Biochemist: The target is protein NATD1 from Panagrolaimidae: MARSVQHCGRTMKFFIDMNGKESILEYRKVSNAVLDMFHTEVPPEHQGKGYAAQLVKEAFKYAKQHDYKVIPSCSYVVKYAKEMATPEEKSLIEDGDRKFPN

The starting antibody Fv, numbered sequentially along each chain, is: VH: QVQLVQSGAEVKKPGASVKVSCKASGYNFTEDGMNWMRQAPGQGLEWMGWIFPRTGDKTYADKFQGRVTFTLDTSISTAYMELSRLRSDDTAVYYCARDIVLEEENAVVVDIWGQGTLVTVSS VL: DVVMTQSPLSLPVTLGQPASISCRSSQSVVDHYGYSLLHWYLQKPGQSPQLLIYLASNRASGVPDRFSGSGSGTDFTLKISRVEAEDVGVYYCMQALHTTMTFGQGTKLEIK

Predicted starting complex, target first:
Amino acid sequence: MARSVQHCGRTMKFFIDMNGKESILEYRKVSNAVLDMFHTEVPPEHQGKGYAAQLVKEAFKYAKQHDYKVIPSCSYVVKYAKEMATPEEKSLIEDGDRKFPN
Amino acid sequence: QVQLVQSGAEVKKPGASVKVSCKASGYNFTEDGMNWMRQAPGQGLEWMGWIFPRTGDKTYADKFQGRVTFTLDTSISTAYMELSRLRSDDTAVYYCARDIVLEEENAVVVDIWGQGTLVTVSS
Amino acid sequence: DVVMTQSPLSLPVTLGQPASISCRSSQSVVDHYGYSLLHWYLQKPGQSPQLLIYLASNRASGVPDRFSGSGSGTDFTLKISRVEAEDVGVYYCMQALHTTMTFGQGTKLEIK
């Protein structure tokens, strides 16, 4: 059975439901134009199957569709950005150093 | 001075549709979510769903899926809720209500409500 | 859906006396960071609901300090230290953590 990534804008969550346990990516809106992808969680029984990458890929697609930039705050999203992101996806990444207060 | 001003009361026959408007002022309409709730006479509050004006993202409560449609006109800062195939038990006051996301907590709060719109469905 | 259960449903109170309203959720309404997305509303007679308490314990702007909220996990309480005539109405708890937002049944506060 193929499972697609789902998105709830109200709870700011991308998710895959596998046998009652969810793999998730959570984001927050830093401004009207920036998404901070701050949390990724894959249940232990589903790890190593590419679900985290699927979640992040779909979140970048959503960000591009709605003209958002991305801050990769979650360590997995940082890894994805460095090792797996396409040039298009990398172009959406905002410098995280500017996120911190002066 | 954040305000949500809703359209006036409606009387409908079973099987008809109703469209309630909610005009926002005092904030940037595209930056906050909009919820719809209803309250049948003498009853409690029931959430119908949510729409985000910037993106058009929507969530409908399962009970209303297939009967409710949320739309927007951002040029006049107005949200709409349309409920179709009305039944007598759809008689209720319908509310729009804004939510905000608290930045540090990343937590959703429904903070401002419209005045309500009575929809009466009678045969 | 998360069921929110309030008690009591009817609360007659003598003017100037304390009042307490309980709200229980069928599932946790606490997020990963420890915030309870549990809010309290007052609907005064003939009015729309207004926010009283957000995130279990924070008073909304303009809400008198005789109102306080507490609780965690699944059990929450709204307290009024000294009930005034203007406090009459129906009190609702509501959770915003889960996809479907849900309300308690309401507690009608009346002056004896």

Structural biologist: All structures and outcomes here are computed predictions, untested by experiment.

Biochemist: The first variant has heavy E31→S, heavy R54→H and light A96→W. Heavy E31 touches target N32, heavy R54 hydrogen-bonds to the backbone of target N32 and H66 and rests against Y68, and light A96 makes a backbone hydrogen bond to target R10. Does it bind more or less avidly than the starting design, our reference?

Structural biologist: Far less avidly, by prediction. No reliable binding arrangement emerges, so contacts cannot show which edit is responsible.

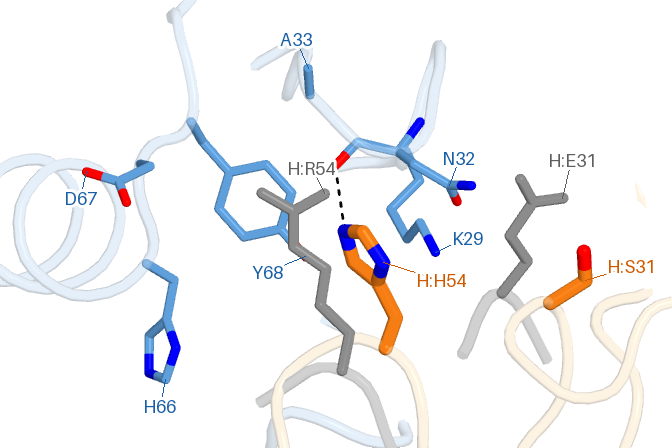
Heavy R54→H and E31→S near target N32, H66 and Y68, with old side chains gray, new ones orange and target residues blue. Only one of the repeated predictions is pictured each time, with dashes for its possible hydrogen bonds; the text counts only contacts that most of the models share.

Biochemist: Take heavy R54→Y, heavy E103→Q and light M101→W. Besides the arginine's contacts, these involve heavy E103's backbone hydrogen bond to target R28 and light M101's contact with target R10. Does binding improve?

Structural biologist: No, predicted binding declines sharply, and the antibody's placement is uncertain. Tryptophan might crowd target R10, but that edit is not isolated.

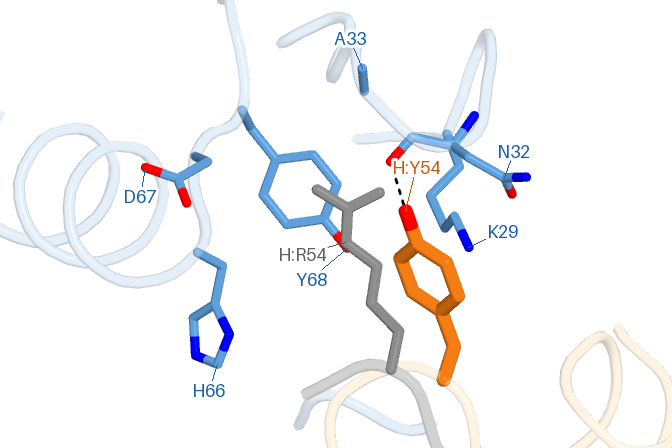
Heavy R54→Y near target N32, H66 and Y68.

Biochemist: Are heavy T30→A, F52→L and D57→I beneficial? Heavy T30 has no steady contact, F52 lies against target K29, and D57 touches and hydrogen-bonds to target Y62.

Structural biologist: No, they are predicted to be very detrimental, leaving no dependable complex. Isoleucine's side chain cannot hydrogen-bond to target Y62, which may contribute.

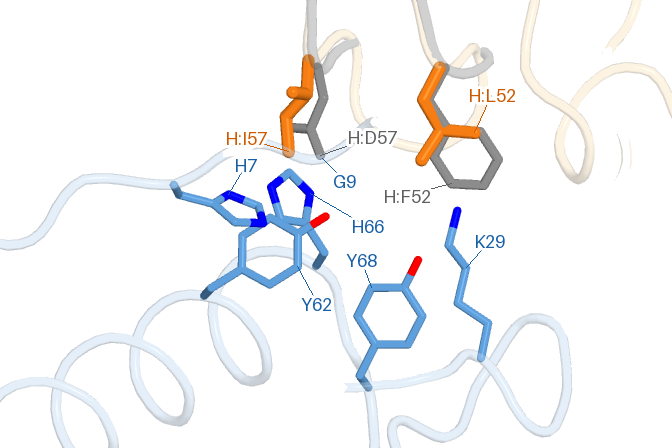
Heavy D57→I and F52→L, laid onto the reference pose, near target K29 and Y62.

Biochemist: What about heavy R54→L, light Y33→R and light M101→D? The old residues meet the target's N32, H66 and Y68 patch, its F38 and its R10, respectively. Does this bind more or less avidly?

Structural biologist: About equally, as modelled, so the reference stays. Heavy L54 only touches target N32, and light R33 has no steady partner. Light D101 forms a salt bridge with target R10, which also gains a salt bridge from heavy D99 and a hydrogen bond from heavy N35, but loses its contact with heavy W47 and its backbone bonds from light A96 and H98. Heavy N106 gains a hydrogen bond to the backbone of target Y27. Charge pairing around target R10 plausibly offsets the losses.

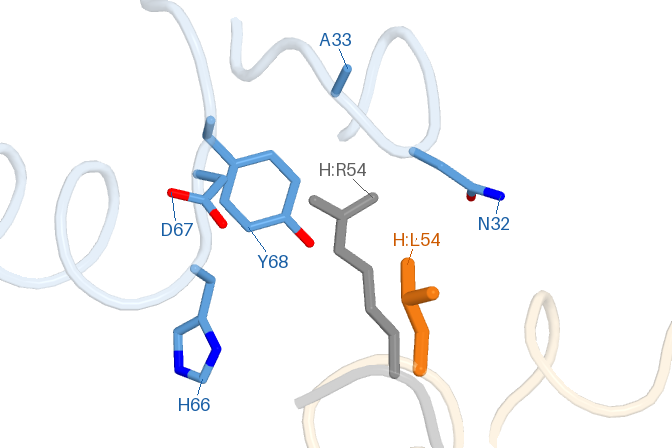
Heavy R54→L near target N32, H66 and Y68.

Biochemist: Do heavy R54→N, light Y33→T and light T99→L improve binding? The first two again involve the target's N32 patch and F38, while light T99 makes a backbone hydrogen bond to target R10.

Structural biologist: No, computed binding falls steeply, with no trustworthy pose to inspect. Asparagine may be too short to bridge target N32 and H66.

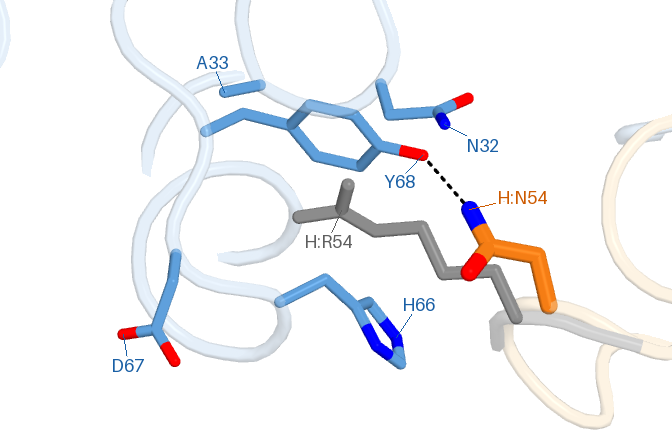
Heavy R54→N near target N32, H66 and Y68.

Biochemist: Consider heavy T55→M, light A96→Y and light M101→F. Heavy T55 sits against target H66 and Y68, and both light residues meet target R10. Does this help engagement?

Structural biologist: No, it is expected to hurt greatly. The complex is unresolved, though added aromatic rings could leave target R10 too little room.

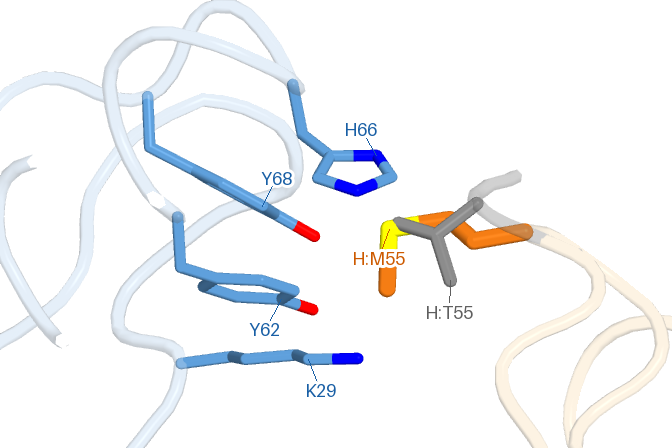
Heavy T55→M near target Y62, H66 and Y68.

Biochemist: Next come heavy E103→Q, heavy N106→D and light L97→T. Both heavy residues contact target R28, E103 through a backbone hydrogen bond, and light L97 grazes target R10 and T11. Is binding more or less avid?

Structural biologist: Much less avid in the prediction. An aspartate near target R28 looks attractive on paper, but no convincing pose forms, and the contacts do not explain the loss.

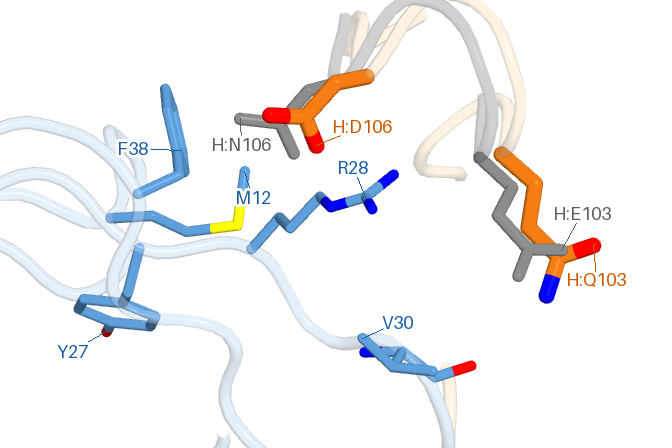
Heavy N106→D and E103→Q, laid onto the reference pose, near target Y27 and R28.

Biochemist: Heavy F52→V, heavy R54→Q and light T99→R alter residues meeting the target's K29, N32 patch and R10, respectively. Is binding improved?

Structural biologist: No, it is predicted to decline greatly, without a settled arrangement. An arginine at light 99 might repel target R10.

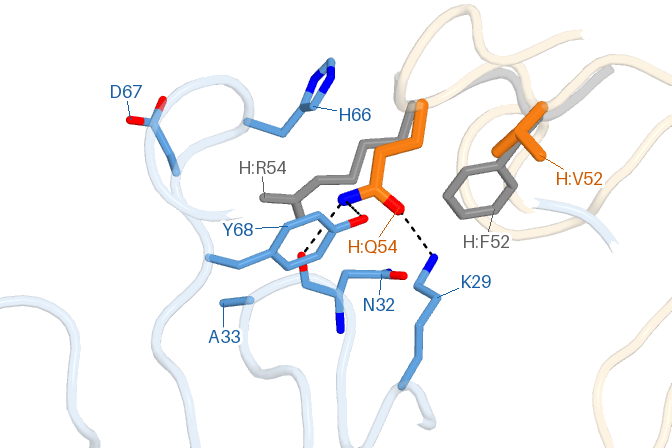
Heavy R54→Q and F52→V near target K29, N32 and H66.

Biochemist: Can heavy E31→T, D57→R and V101→Y be called beneficial? The old residues contact target N32, Y62 and M12, in that order.

Structural biologist: No, they are modelled as detrimental, and the antibody sits differently. Heavy T31 has no steady contact, while heavy Y101 still meets target M12. Heavy R57 lies against target V34, I71, E94 and D95, with a salt bridge to E94 and a hydrogen bond to its backbone. The charge reversal may favor this acidic patch without making up for the original fit.

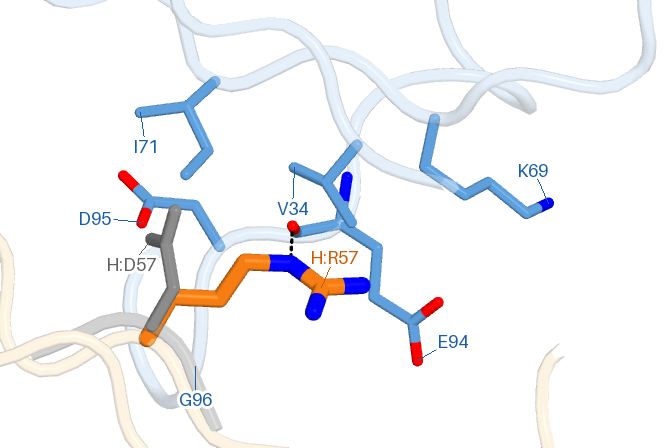
Heavy D57→R, with the old binder laid onto the new pose, near target I71, E94 and D95.

Biochemist: How about heavy E31→D, R54→G and T59→I? The first two old residues share target N32, and heavy T59 just brushes target C8 and R10. More avid or less?

Structural biologist: Far less, by computation, and the placement is unreliable. Glycine has no side chain to replace the arginine's hydrogen bonds and may loosen the loop.

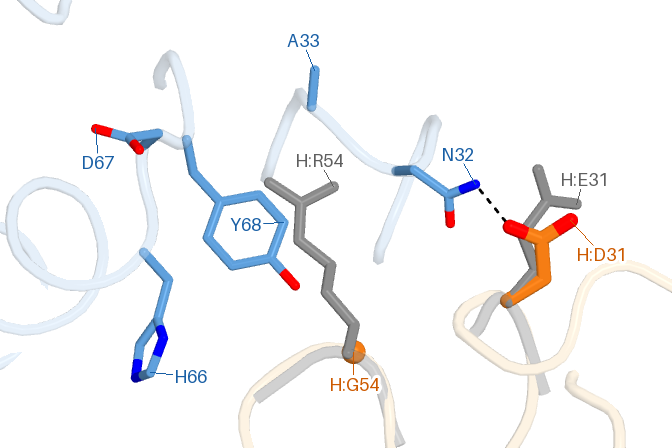
Heavy R54→G and E31→D near target N32, H66 and Y68.

Biochemist: Does binding improve with heavy T30→E, heavy R54→S and light A96→E? Heavy T30 lacks a steady partner, heavy R54 bridges target N32 and H66, and light A96 bonds to target R10.

Structural biologist: No, a large decline is predicted, with no clear pose. Offering target R10 a nearby acid is apparently not enough in this combination.

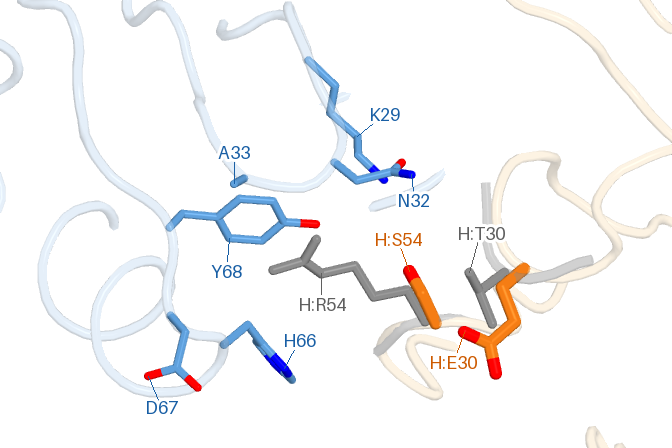
Heavy R54→S and T30→E near target K29, N32 and H66.

Biochemist: Are heavy N106→H, light Y33→W and light A96→R helpful? The old residues contact target R28, F38 and R10, respectively.

Structural biologist: No, they are predicted to be very harmful, and no credible complex appears. All three side chains grow, so crowding is possible, as is repulsion between light R96 and target R10.

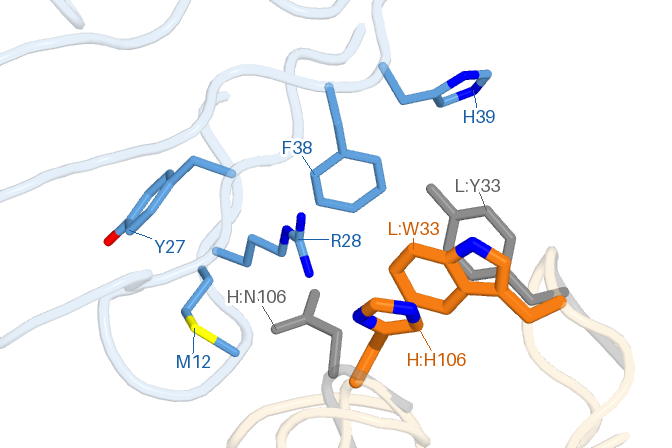
Heavy N106→H and light Y33→W, laid onto the reference pose, near target R28 and F38.

Biochemist: Heavy R54→V, T55→I and D57→F put hydrophobic side chains on the loop facing target N32, Y62, H66 and Y68. Does it bind more or less avidly?

Structural biologist: Less avidly, as modelled, so the start remains the reference. The pose changes: heavy V54 skims target R28, heavy I55 meets target I71, and heavy F57 lies against target I71, E94 and D95. The loop's polar groups probably help specify where it docks.

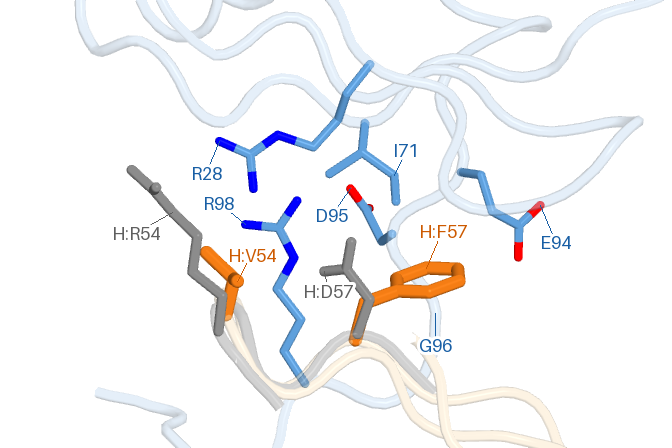
Heavy D57→F and R54→V, with the old binder laid onto the new pose, near target R28, I71 and E94.

Biochemist: Take heavy F52→D, light H32→R and light M101→I. Heavy F52 rests on target K29, light H32 hydrogen-bonds to target E26, and light M101 touches target R10. Does binding improve?

Structural biologist: Yes, predicted binding improves, and this variant becomes the reference. Heavy D52 forms a salt bridge with target K29. Light R32 forms one with target E26, and touches and hydrogen-bonds to target H39. Light I101 keeps the contact with target R10. Light T99 gains target C8, while heavy W47 and N106 lose their packing against target R10 and R28, respectively. Matching the target's charges at separate sites is the likely benefit, though no single edit can be credited.

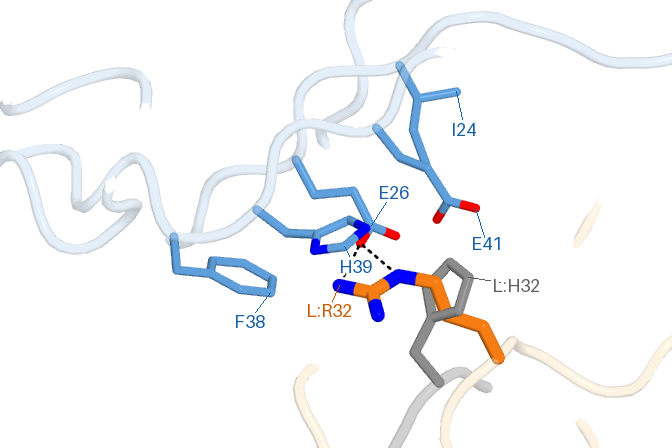
Light H32→R near target E26, F38 and H39.

Biochemist: On that background, are heavy R54→K, heavy N106→P and light Y33→V beneficial? Heavy R54 bonds to the backbone of target N32 and H66 and touches N32 and Y68. Heavy N106 only grazes target M12, Y27, R28 and F38, and light Y33 lies against target F38.

Structural biologist: Yes, they are predicted to be beneficial, and all three join the reference. Heavy K54 keeps both hydrogen bonds and the contact with target Y68, suggesting that another long, positive donor can do the arginine's job. Heavy P106 brushes target R28, and light V33 has no steady contact. Heavy E31 regains target N32, while heavy V101 loses target M12 and light T99 loses target C8. Proline might stiffen its loop, but the contacts do not explain the gain.

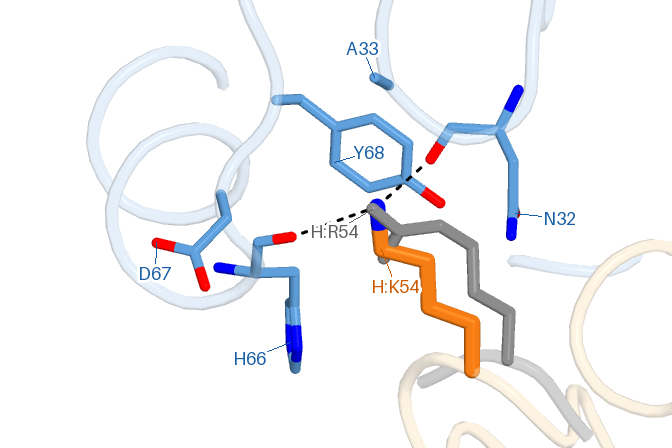
Heavy R54→K near target N32, H66 and Y68.

Biochemist: What about heavy D52→T, light Y35→F and light T99→V? Heavy D52 pairs with target K29, light Y35 has no steady contact, and light T99 makes a backbone bond to target R10. Is binding more or less avid?

Structural biologist: Far less avid, by prediction, so the reference stands. Heavy T52 loses the salt bridge, and heavy K54 loses its bond to target H66. Light F35 still has no steady partner, and light V99 keeps the backbone bond. The missing charge pair is the likeliest cause, although the light edits may contribute.

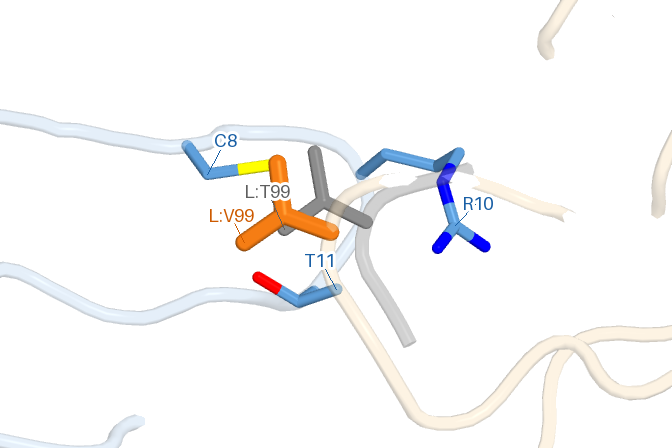
Light T99→V near target C8, R10 and T11.

Biochemist: Which design is best overall?

Structural biologist: The one carrying heavy F52→D, R54→K and N106→P with light H32→R, Y33→V and M101→I. It is predicted to bind far better than the start, with moderate confidence in its interface.

Its sequence is: VH: QVQLVQSGAEVKKPGASVKVSCKASGYNFTEDGMNWMRQAPGQGLEWMGWIDPKTGDKTYADKFQGRVTFTLDTSISTAYMELSRLRSDDTAVYYCARDIVLEEEPAVVVDIWGQGTLVTVSS VL: DVVMTQSPLSLPVTLGQPASISCRSSQSVVDRVGYSLLHWYLQKPGQSPQLLIYLASNRASGVPDRFSGSGSGTDFTLKISRVEAEDVGVYYCMQALHTTITFGQGTKLEIK

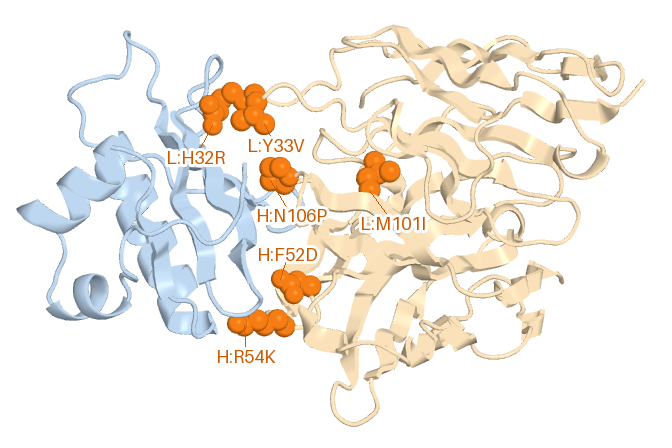
The whole final complex, with the target pale blue, the binder pale orange and side chains that differ from the start as orange spheres.

Biochemist: What does this target want from a binder?

Structural biologist: The predictions favor complementary charges: an acid at heavy 52 for target K29, and an arginine at light 32 for target E26, lying against target F38 and H39. They favor a long, positive donor at heavy 54 for the backbone of target N32 and H66, with heavy T30 and E31 also meeting N32. Alongside, heavy T55 rests against target H66 and Y68, and heavy D57 hydrogen-bonds to target Y62. Target R10 is held by heavy W47 and W50, an aliphatic side chain at light 101, and backbone hydrogen bonds from light A96, H98 and T99. Aspartate at light 101 is tolerated in one combination, and the aromatic ring at light 33 appears dispensable.

The predictions argue against enlarging light A96, putting aromatics at light 101, replacing light T99 or heavy D57, and removing the acid at heavy 52. Heavy 54 without its positive charge breaks even at best. Since the edits always come in groups, these are inferences about each position.